A methionine on a helix of the target, an ADF-H domain-containing protein, lay against a tryptophan of the starting antibody Fv. The site around it also offered a tyrosine on a strand and several basic side chains.

Target sequence: MEAQIYNIDSNTYEIKFEESEYPIDSINSLIEELPDNSPRFIILSYPFESKDGRKVNPLIFIYWRPSTSKQDNKMLFAGCLDLFKDQVSASKFIEIVDEEEFEDLVDQIMQ

Starting Fv: VH: EVQLQQSGAELVRPGALVKLSCKASGFTFTKYAVHWVKQRPEQGLEWIGWILPGIGSSIYDPRFRGKASITADTSSNTAYLQLSSLTSEDAAVYYCATQVLEDDDIYFYWGQGTTLTVSA VL: DIQMTQSPSSLFASLGGKVTITCKASQDIYNDLAWFQHKPGKGPRLLIHYASTLEPGIPSRFSGSGSGRDYSFSISNLEPEDIATYYCLQMEILYTFGGGTKLEIK

Predicted starting complex, target first:
Amino acid sequence: MEAQIYNIDSNTYEIKFEESEYPIDSINSLIEELPDNSPRFIILSYPFESKDGRKVNPLIFIYWRPSTSKQDNKMLFAGCLDLFKDQVSASKFIEIVDEEEFEDLVDQIMQ
Amino acid sequence: EVQLQQSGAELVRPGALVKLSCKASGFTFTKYAVHWVKQRPEQGLEWIGWILPGIGSSIYDPRFRGKASITADTSSNTAYLQLSSLTSEDAAVYYCATQVLEDDDIYFYWGQGTTLTVSA
Amino acid sequence: DIQMTQSPSSLFASLGGKVTITCKASQDIYNDLAWFQHKPGKGPRLLIHYASTLEPGIPSRFSGSGSGRDYSFSISNLEPEDIATYYCLQMEILYTFGGGTKLEIK
């Protein structure tokens, strides 16, 4: 799997790729890269084999929106959400508001 | 000083279209959302939606999709609420507001309101 | 969508008394709740944000509390200027007003 994390520049309103020091190759490494008090847009590539033996690699848009985020950041990301969705042809959209919700993420992807 | 100056009262016919304006001053217009709120005496306050003028992106309550259109003109620091296919249920006072956020402090500034009357 | 249930819809109270107004959200809103005062002919006035933080210039006789889904707003030592309609506003997912509480003072 691969993940890319995007932030928004509060001065220019540009959606920008946020580089990580290491590749994000697991759900746990993704969680470790996420801030606990600020939203992020996440594009996840998650290859798996379906029950009928087909190899699939869906593109998942994850909206990380922790409830502890400051209001200006929540509004900024909410205002850009549809613009980002239009730019990304993801097969699924999943909103996550705390780290415990990642426990169900793989099941949601494979459904 | 933060000020929101709204356009004057409107009297319109059913089925018509109206565009209400909200001119902002005293803050960076492109930095903060401008909200629109509907007020009817028996229904209280209803949030319509908001716009981030720096992006031009608008967010709506589902009840107002297809009824309301929120836009902004950053060259004139003016936000607009357009209402279409007017009925008697659209007769209300409409407020614009801005939510100014500094650190953890929240400030709401409101326009004076615009009365919309829909006559048969 | 988050629904906000505000109670009561109206109140009668005496000068110098205390009133309490409640709002219940349909889900957790993590203290993203504000309280507004609305008087005829004026725009609403923010009194409290983040459930309990009093706005600058608002008298300390106004207070807010709560967490999760359940929030309360109180006015003590009621004065004639407190005659107004009061609203809660949740700001966690979109924005939703409570139904309002009309306060009248004898």
């Amino acid at each position: 799997m691969e993940a890319q994390i995007y932030n928004i520049d509060s001065n220019t309103y540009e959606i920008k790729f946020e580089e990580s020091e290491y590749p994000i190759d697991s759900i746990n490494s993704l969680i470790e890269e996420l801030p606990d008090n600020s939203p992020r847009f996440i594009i996840l590539s998650y290859p798996f084999e379906s029950k009928d033996g087909r190899k699939v690699n869906p593109l998942i848009f994850i909206y990380w929106r922790p409830s502890t985020s400051k209001q200006d950041n929540k509004m900024l990301f909410a205002g850009c959400l549809d613009l980002f969705k239009d730019q990304v042809s993801a097969s699924k959209f999943i909103e996550i508001v705390d780290e415990e919700e990642f426990e169900d993420l793989v099941d949601q992807i494979m459904q | 000083e933060v000020q929101l100056q709204q356009s004057g009262a409107e009297l319109v016919r059913p089925g018509a279209l109206v565009k209400l304006s909200c001119k902002a001053s005293g803050f960076t217009f492109t930095k903060y959302a401008v909200h629109w709120v509907k007020q009817r005496p028996e229904q209280g306050l209803e949030w319509i939606g908001w716009i981030l003028p720096g992006i031009g992106s608008s967010i709506y309550d589902p009840r107002f999709r297809g009824k309301a259109s929120i836009t902004a003109d950053t060259s004139s620091n003016t936000a607009y609420l357009q209402l279409s296919s007017l009925t008697s249920e659209d007769a209300a006072v409409y407020y614009c507001a801005t939510q100014v956020l500094e650190d953890d402090d929240i400030y709401f500034y409101w326009g004076q309101g615009t009365t919309l009357t829909v006559s048969a | 969508d988050i629904q906000m249930t505000q109670s009561p819809s109206s109140l009668f109270a005496s000068l110098g008394g205390k009133v309490t107004i409640t709002c219940k959200a349909s889900q957790d809103i993590y203290n993203d709740l504000a309280w507004f005062q609305h008087k005829p002919g004026k725009g609403p006035r923010l009194l409290i944000h983040y459930a309990s933080t009093l706005e600058p210039g608002i008298p300390s006789r106004f207070s807010g509390s709560g967490s999760g889904r359940d929030y309360s707003f109180s006015i003590s030592n009621l004065e004639p200027e407190d005659i107004a309609t009061y609203y809660c506003l949740q700001m966690e997912i979109l924005y939703t007003f409570g139904g309002g509480t009309k306060l009248e003072i004898k």

All structures here were computed, and every effect on binding is a prediction drawn from them, not a measurement. Antibody residues carry H: or L: for the heavy or light chain and are numbered sequentially along each; target residues have no prefix. Each variant was built on the best design so far, the incumbent, and compared with it.

Variant 1 combined H:T30D and L:D32E. The backbone of H:T30 had hydrogen-bonded to Y13, and L:D32 had formed a salt bridge with K74. Predicted binding was about the same, so the starting design stayed. Both contacts survived, plausibly because one needed only backbone and the other kept its negative charge.

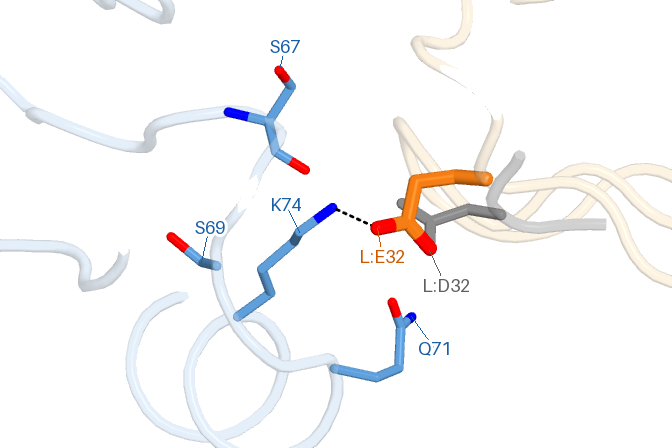
L:D32E is shown near S67, S69, Q71 and K74, with the old side chain gray, the new one orange and target residues blue. Dashes in these pictures mark polar contacts in a single prediction; the text goes by what most predictions agree on, which may be fewer bonds.

Variant 2 made two CDR-H2 swaps, H:W50Q and H:G54M. The tryptophan had covered M75, A78 and G79, while the glycine grazed Y13. The result was expected to be a far weaker binder. No reliable complex emerged; losing the broad ring or crowding the glycine's space could have been responsible.

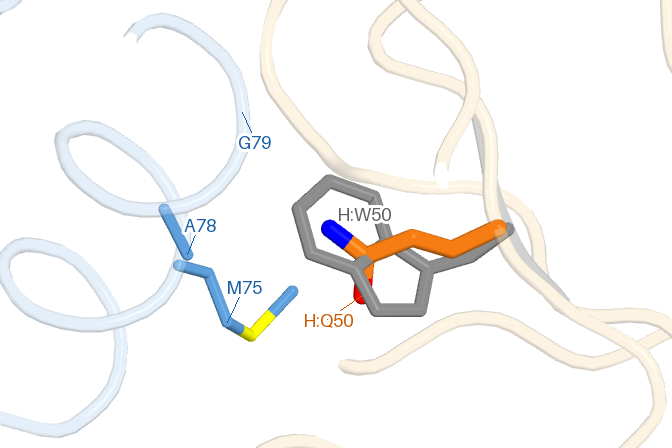
H:W50Q is shown with target M75, A78 and G79.

Variant 3 paired H:T30P, at the backbone bond to Y13, with H:I55L, where isoleucine had rested on Y13 and C80. Expected to be a stronger binder, it became the incumbent. Proline kept the bond, and leucine reached G79 as well as Y13 and C80. A better hydrophobic fit or a stiffer CDR-H1 may have helped.

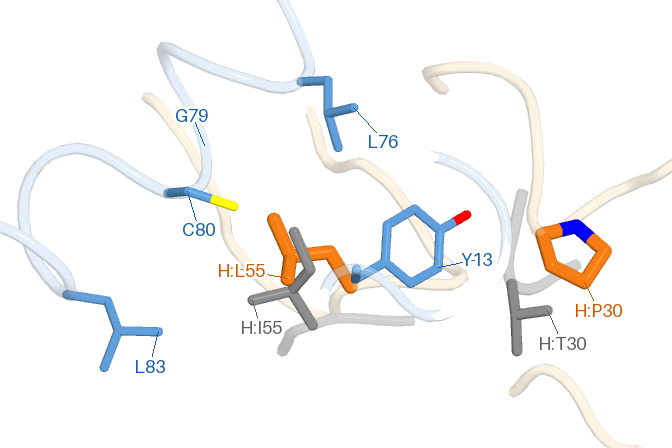
H:I55L and H:T30P appear with target Y13, L76, G79, C80 and L83.

Variant 4 carried H:L52F and L:M91L. H:L52 had leaned on L76, and the backbone of L:M91 had bonded to Q71. A much weaker binder was expected, with no dependable placement on the target. Phenylalanine may have been too bulky beside the helix, though the branched leucine could also have disturbed CDR-L3.

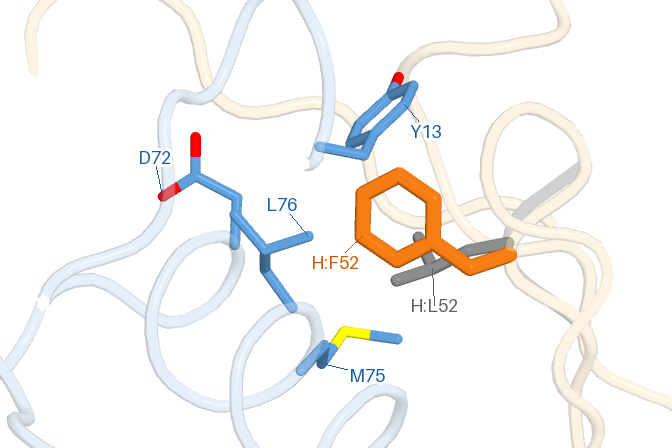
H:L52F is drawn with target Y13, D72, M75 and L76.

Variant 5 introduced H:I59P and H:D104A. In the incumbent, the isoleucine only brushed A78 and G79, and the aspartate brushed K70. This design was expected to be a weaker binder. Proline stayed in marginal contact, alanine had no steady partner, and H:S57 lost its packing against G79. Proline may have distorted CDR-H2, while alanine removed a charge complementary to K70.

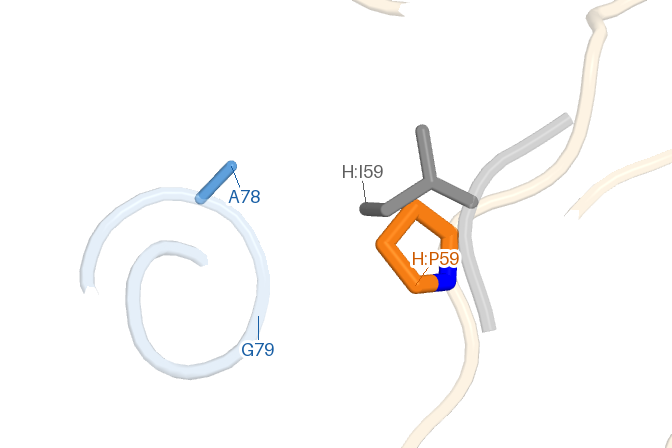
H:I59P is shown with target A78 and G79.

In variant 6, H:A33E replaced a small CDR-H1 residue lying against M75, and H:D104N replaced the acid near K70. The prediction was for a far weaker binder, and its binding geometry was uncertain. Forcing a carboxylate against methionine was a likely cost, possibly compounded by the lost charge at H:104.

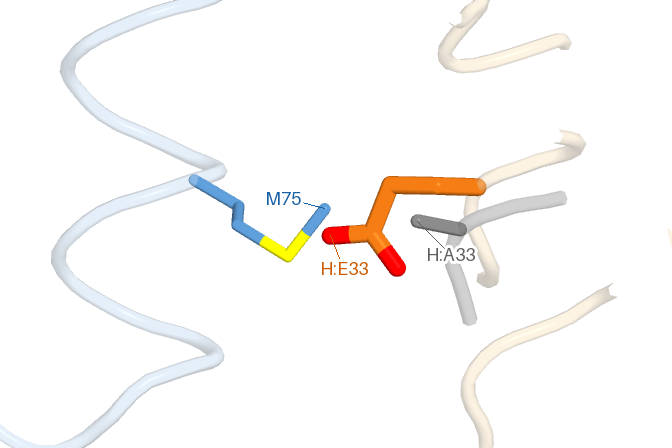
H:A33E appears beside target M75.

Variant 7 joined H:I59L, at the fringe of A78 and G79, with L:Y95R, where tyrosine had hydrogen-bonded to Q71. It was expected to be a weaker binder. Yet leucine packed against A78, arginine kept the Q71 bond, L:D32 gained another, and L:I93 settled against R65. These contacts did not explain the loss; added positive charge near a basic patch was one possibility.

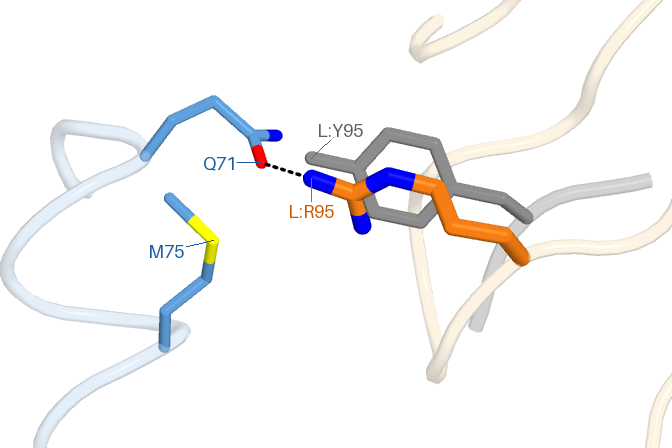
L:Y95R is drawn with target Q71 and M75.

Variant 8 exchanged two leucines through H:L55Y and H:L101D. The first had contacted Y13, G79 and C80, and the second, in CDR-H3, Q71 and D72. The pair was expected to give a weaker binder. The complex could not be modelled with confidence, but tyrosine may have been oversized, and aspartate could have repelled D72.

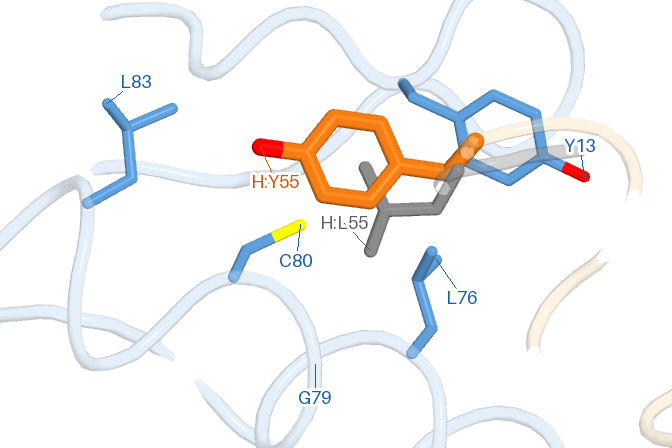
H:L55Y is shown with target Y13, L76, G79, C80 and L83.

Variant 9 tested L:Y30T and L:Y95S, replacing one tyrosine that lay across S67 and V97 and another that bonded to Q71. Predicted binding weakened. Threonine retained only S67 and serine made no lasting contact, although H:W50 gained packing against G79. The shorter side chains probably lacked the reach of the rings.

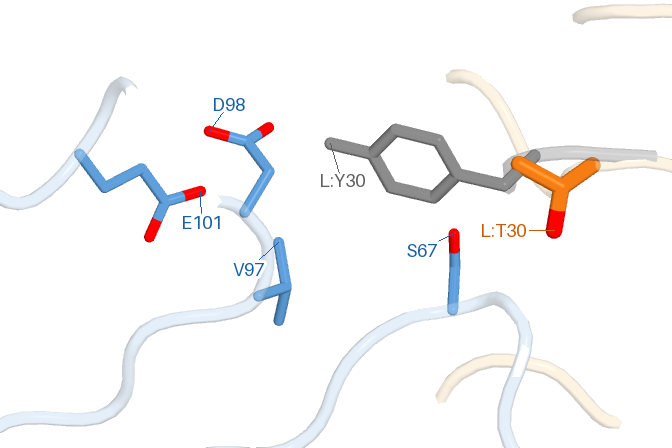
L:Y30T appears with target S67, V97, D98 and E101.

Variant 10 brought H:G54F and H:I59N to positions that had skimmed Y13 and the A78–G79 stretch, respectively. It was expected to be a much weaker binder and had no trustworthy bound structure. As with H:G54M, a large side chain may have crowded the loop or prevented a turn that glycine allowed.

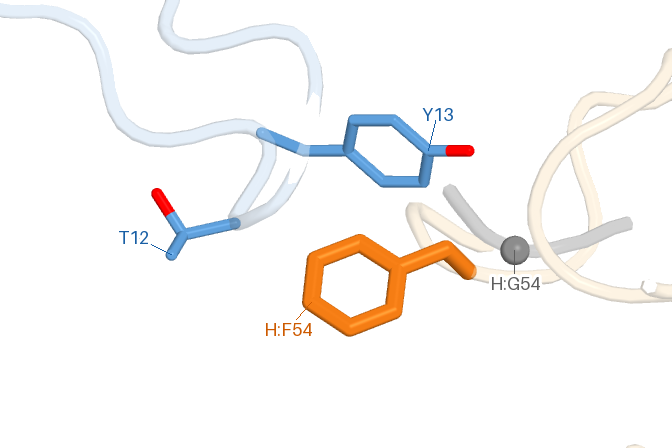
H:G54F is drawn with target T12 and Y13.

Variant 11 combined H:L101N, where leucine had rested on Q71 and D72, with L:I93T, where isoleucine had scarcely reached R65. A stronger binder was expected, and both swaps were carried forward. Asparagine packed against D72 and hydrogen-bonded to it, threonine had no steady contact, and L:D32 gained a bond to Q71. A neutral hydrogen-bond donor plausibly suited D72 better than either leucine or the aspartate tried earlier.

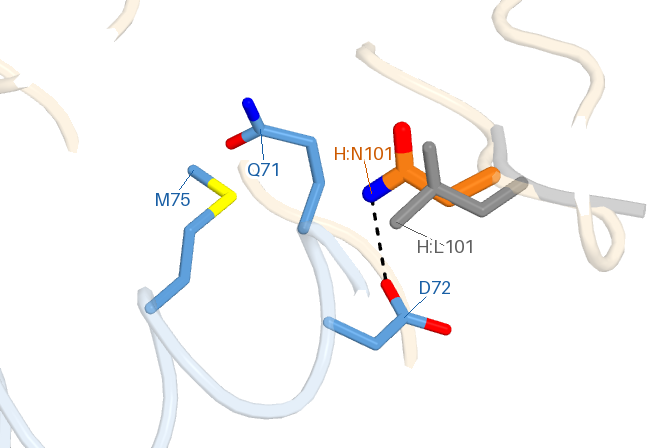
H:L101N is shown with target Q71, D72 and M75.

Variant 12 carried H:I59Q and L:Y30L. The isoleucine still grazed A78 and G79, while the tyrosine now packed against S67 alone. This variant was expected to be a weaker binder than the new incumbent. Glutamine remained peripheral, leucine touched S67 and V97, and L:Y95 gained M75, so the contacts offered no clear explanation.

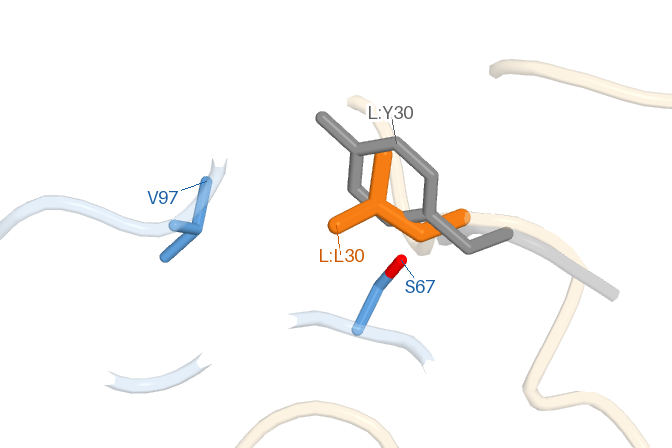
L:Y30L appears with target S67 and V97.

Variant 13 revisited H:L52F, now with H:S57G. The leucine had lightly touched M75 and L76; the serine had sat against G79 and hydrogen-bonded to its backbone. Predicted binding fell sharply. Phenylalanine packed against M75 and L76, and H:K31 and H:I59 gained contacts, but glycine gave up the G79 bond. H:A33 also lost M75, H:W50 lost A78, and H:N101 lost its bond to D72. The larger ring may have shifted an interface no longer held by the serine.

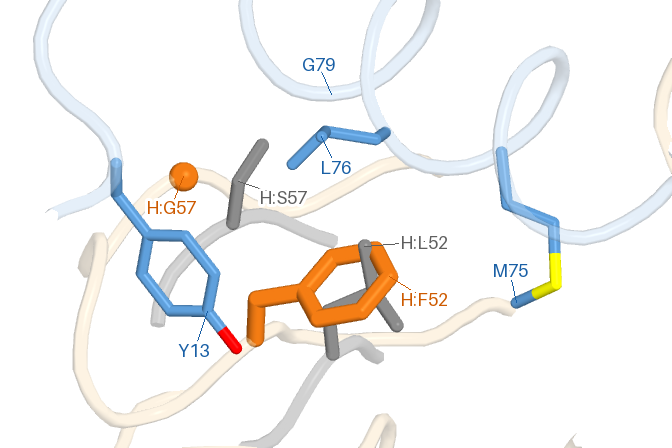
H:L52F and H:S57G are drawn with target Y13, M75, L76 and G79.

Variant 14 made the swaps H:H35L and H:W50I. Histidine had been at the edge of M75, and tryptophan had covered M75 and A78. The expectation was a far weaker binder, with no well-defined docking. Together with H:W50Q, this suggested that a smaller side chain, polar or hydrophobic, replaced the flat ring poorly, though neither swap was tested alone.

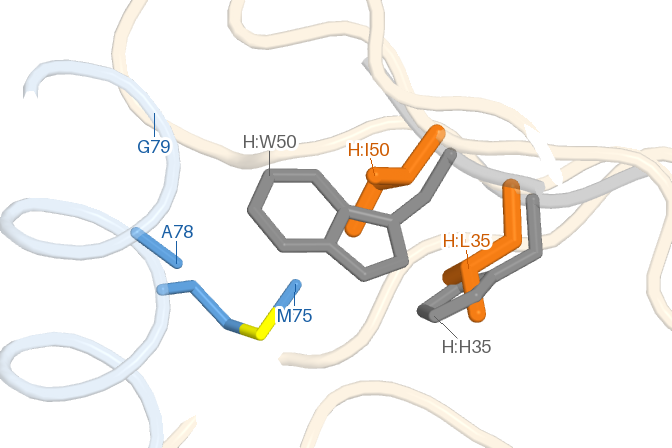
H:W50I and H:H35L are shown with target M75, A78 and G79.

Variant 15 introduced H:Y32H and H:V100I at two positions without persistent target contact. It was expected to be a stronger binder and took over as incumbent. Neither new residue engaged the target steadily; H:N101 gained packing against Q71, while L:D32 lost its bond there. Any benefit was probably indirect, perhaps through the shapes of CDR-H1 and CDR-H3.

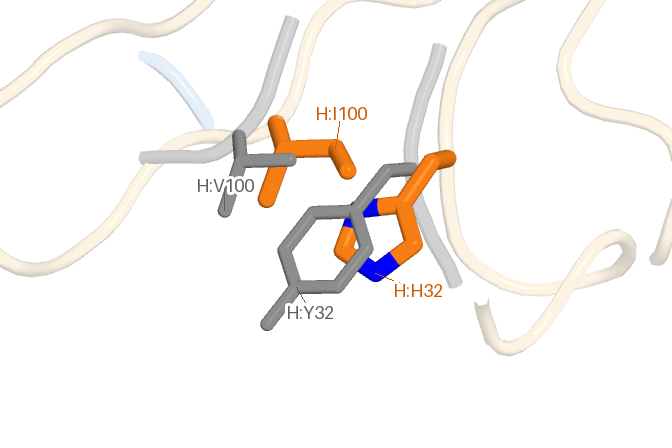
H:Y32H and H:V100I are shown, with no target residue near enough to draw.

Variant 16 paired H:K31R with L:E92D. Lysine had only brushed N11 and Y13, while glutamate had formed salt bridges with R65 and K74 and a backbone hydrogen bond to R65. A stronger binder was predicted, and both swaps were kept. Arginine bonded to the backbones of S10 and N11 and lay against N11 and Y13; aspartate kept both bridges but not the backbone bond. H:P30 lost its Y13 bond, H:L52 moved from L76 to Y13, and the K70 bridge passed from H:D103 to H:D104. Arginine's flat group, rich in hydrogen-bond donors, likely suited this target loop, although the two swaps were not separated.

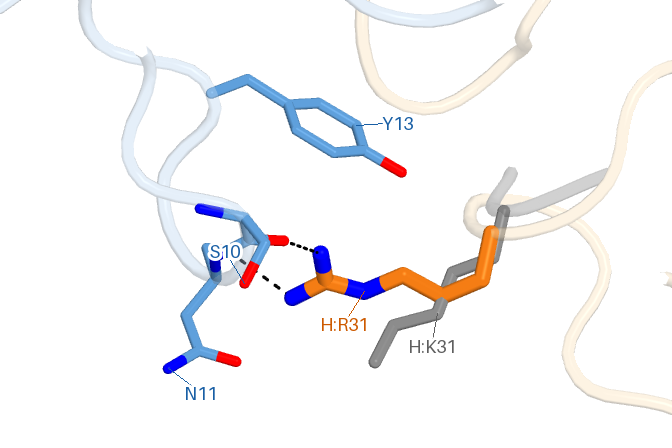
H:K31R appears with target S10, N11 and Y13.

Variant 16 was the best overall, had a confidently modelled interface, and was expected to be a far stronger binder than the start. It carried H:T30P, H:K31R, H:Y32H, H:I55L, H:V100I, H:L101N, L:E92D and L:I93T.

Final Fv: VH: EVQLQQSGAELVRPGALVKLSCKASGFTFPRHAVHWVKQRPEQGLEWIGWILPGLGSSIYDPRFRGKASITADTSSNTAYLQLSSLTSEDAAVYYCATQINEDDDIYFYWGQGTTLTVSA VL: DIQMTQSPSSLFASLGGKVTITCKASQDIYNDLAWFQHKPGKGPRLLIHYASTLEPGIPSRFSGSGSGRDYSFSISNLEPEDIATYYCLQMDTLYTFGGGTKLEIK

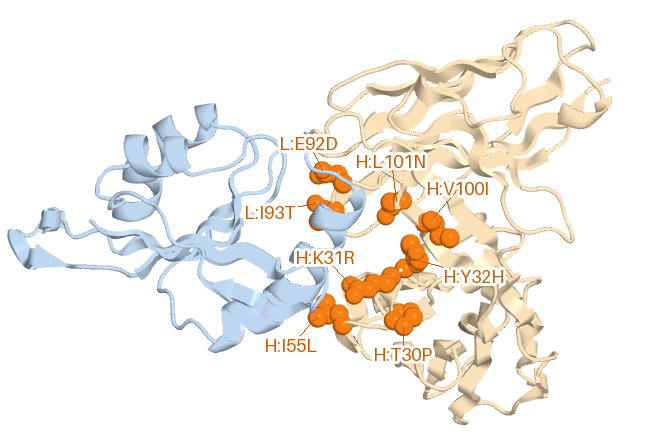
The whole final complex is shown with the target pale blue, the binder pale orange and side chains that differ from the start as orange spheres.

Because swaps always came in pairs, the preferences at single positions remained inferences. Over M75, G79, C80 and Y13, the predictions favored closely fitted hydrophobic side chains: tryptophan at H:50 and leucines at H:52 and H:55, with small residues at H:33 and H:54. Around these, they favored hydrogen bonds from H:R31 to the S10–N11 backbone, H:S57 to G79, H:N101 to D72 and L:Y95 to Q71, along with the L:Y30 ring over S67 and V97. Acids at L:32, L:92 and H:104 complemented the basic R65, K70 and K74.

The predictions disfavored designs that shrank H:W50, put aromatic bulk at H:52, H:54 or H:55, placed acids against M75 or D72, or replaced H:S57, H:I59, H:D104, L:Y30 or L:Y95. Extra contacts alone did not ensure stronger predicted binding; the favored designs matched side-chain size and charge to the surface while keeping the packing around M75.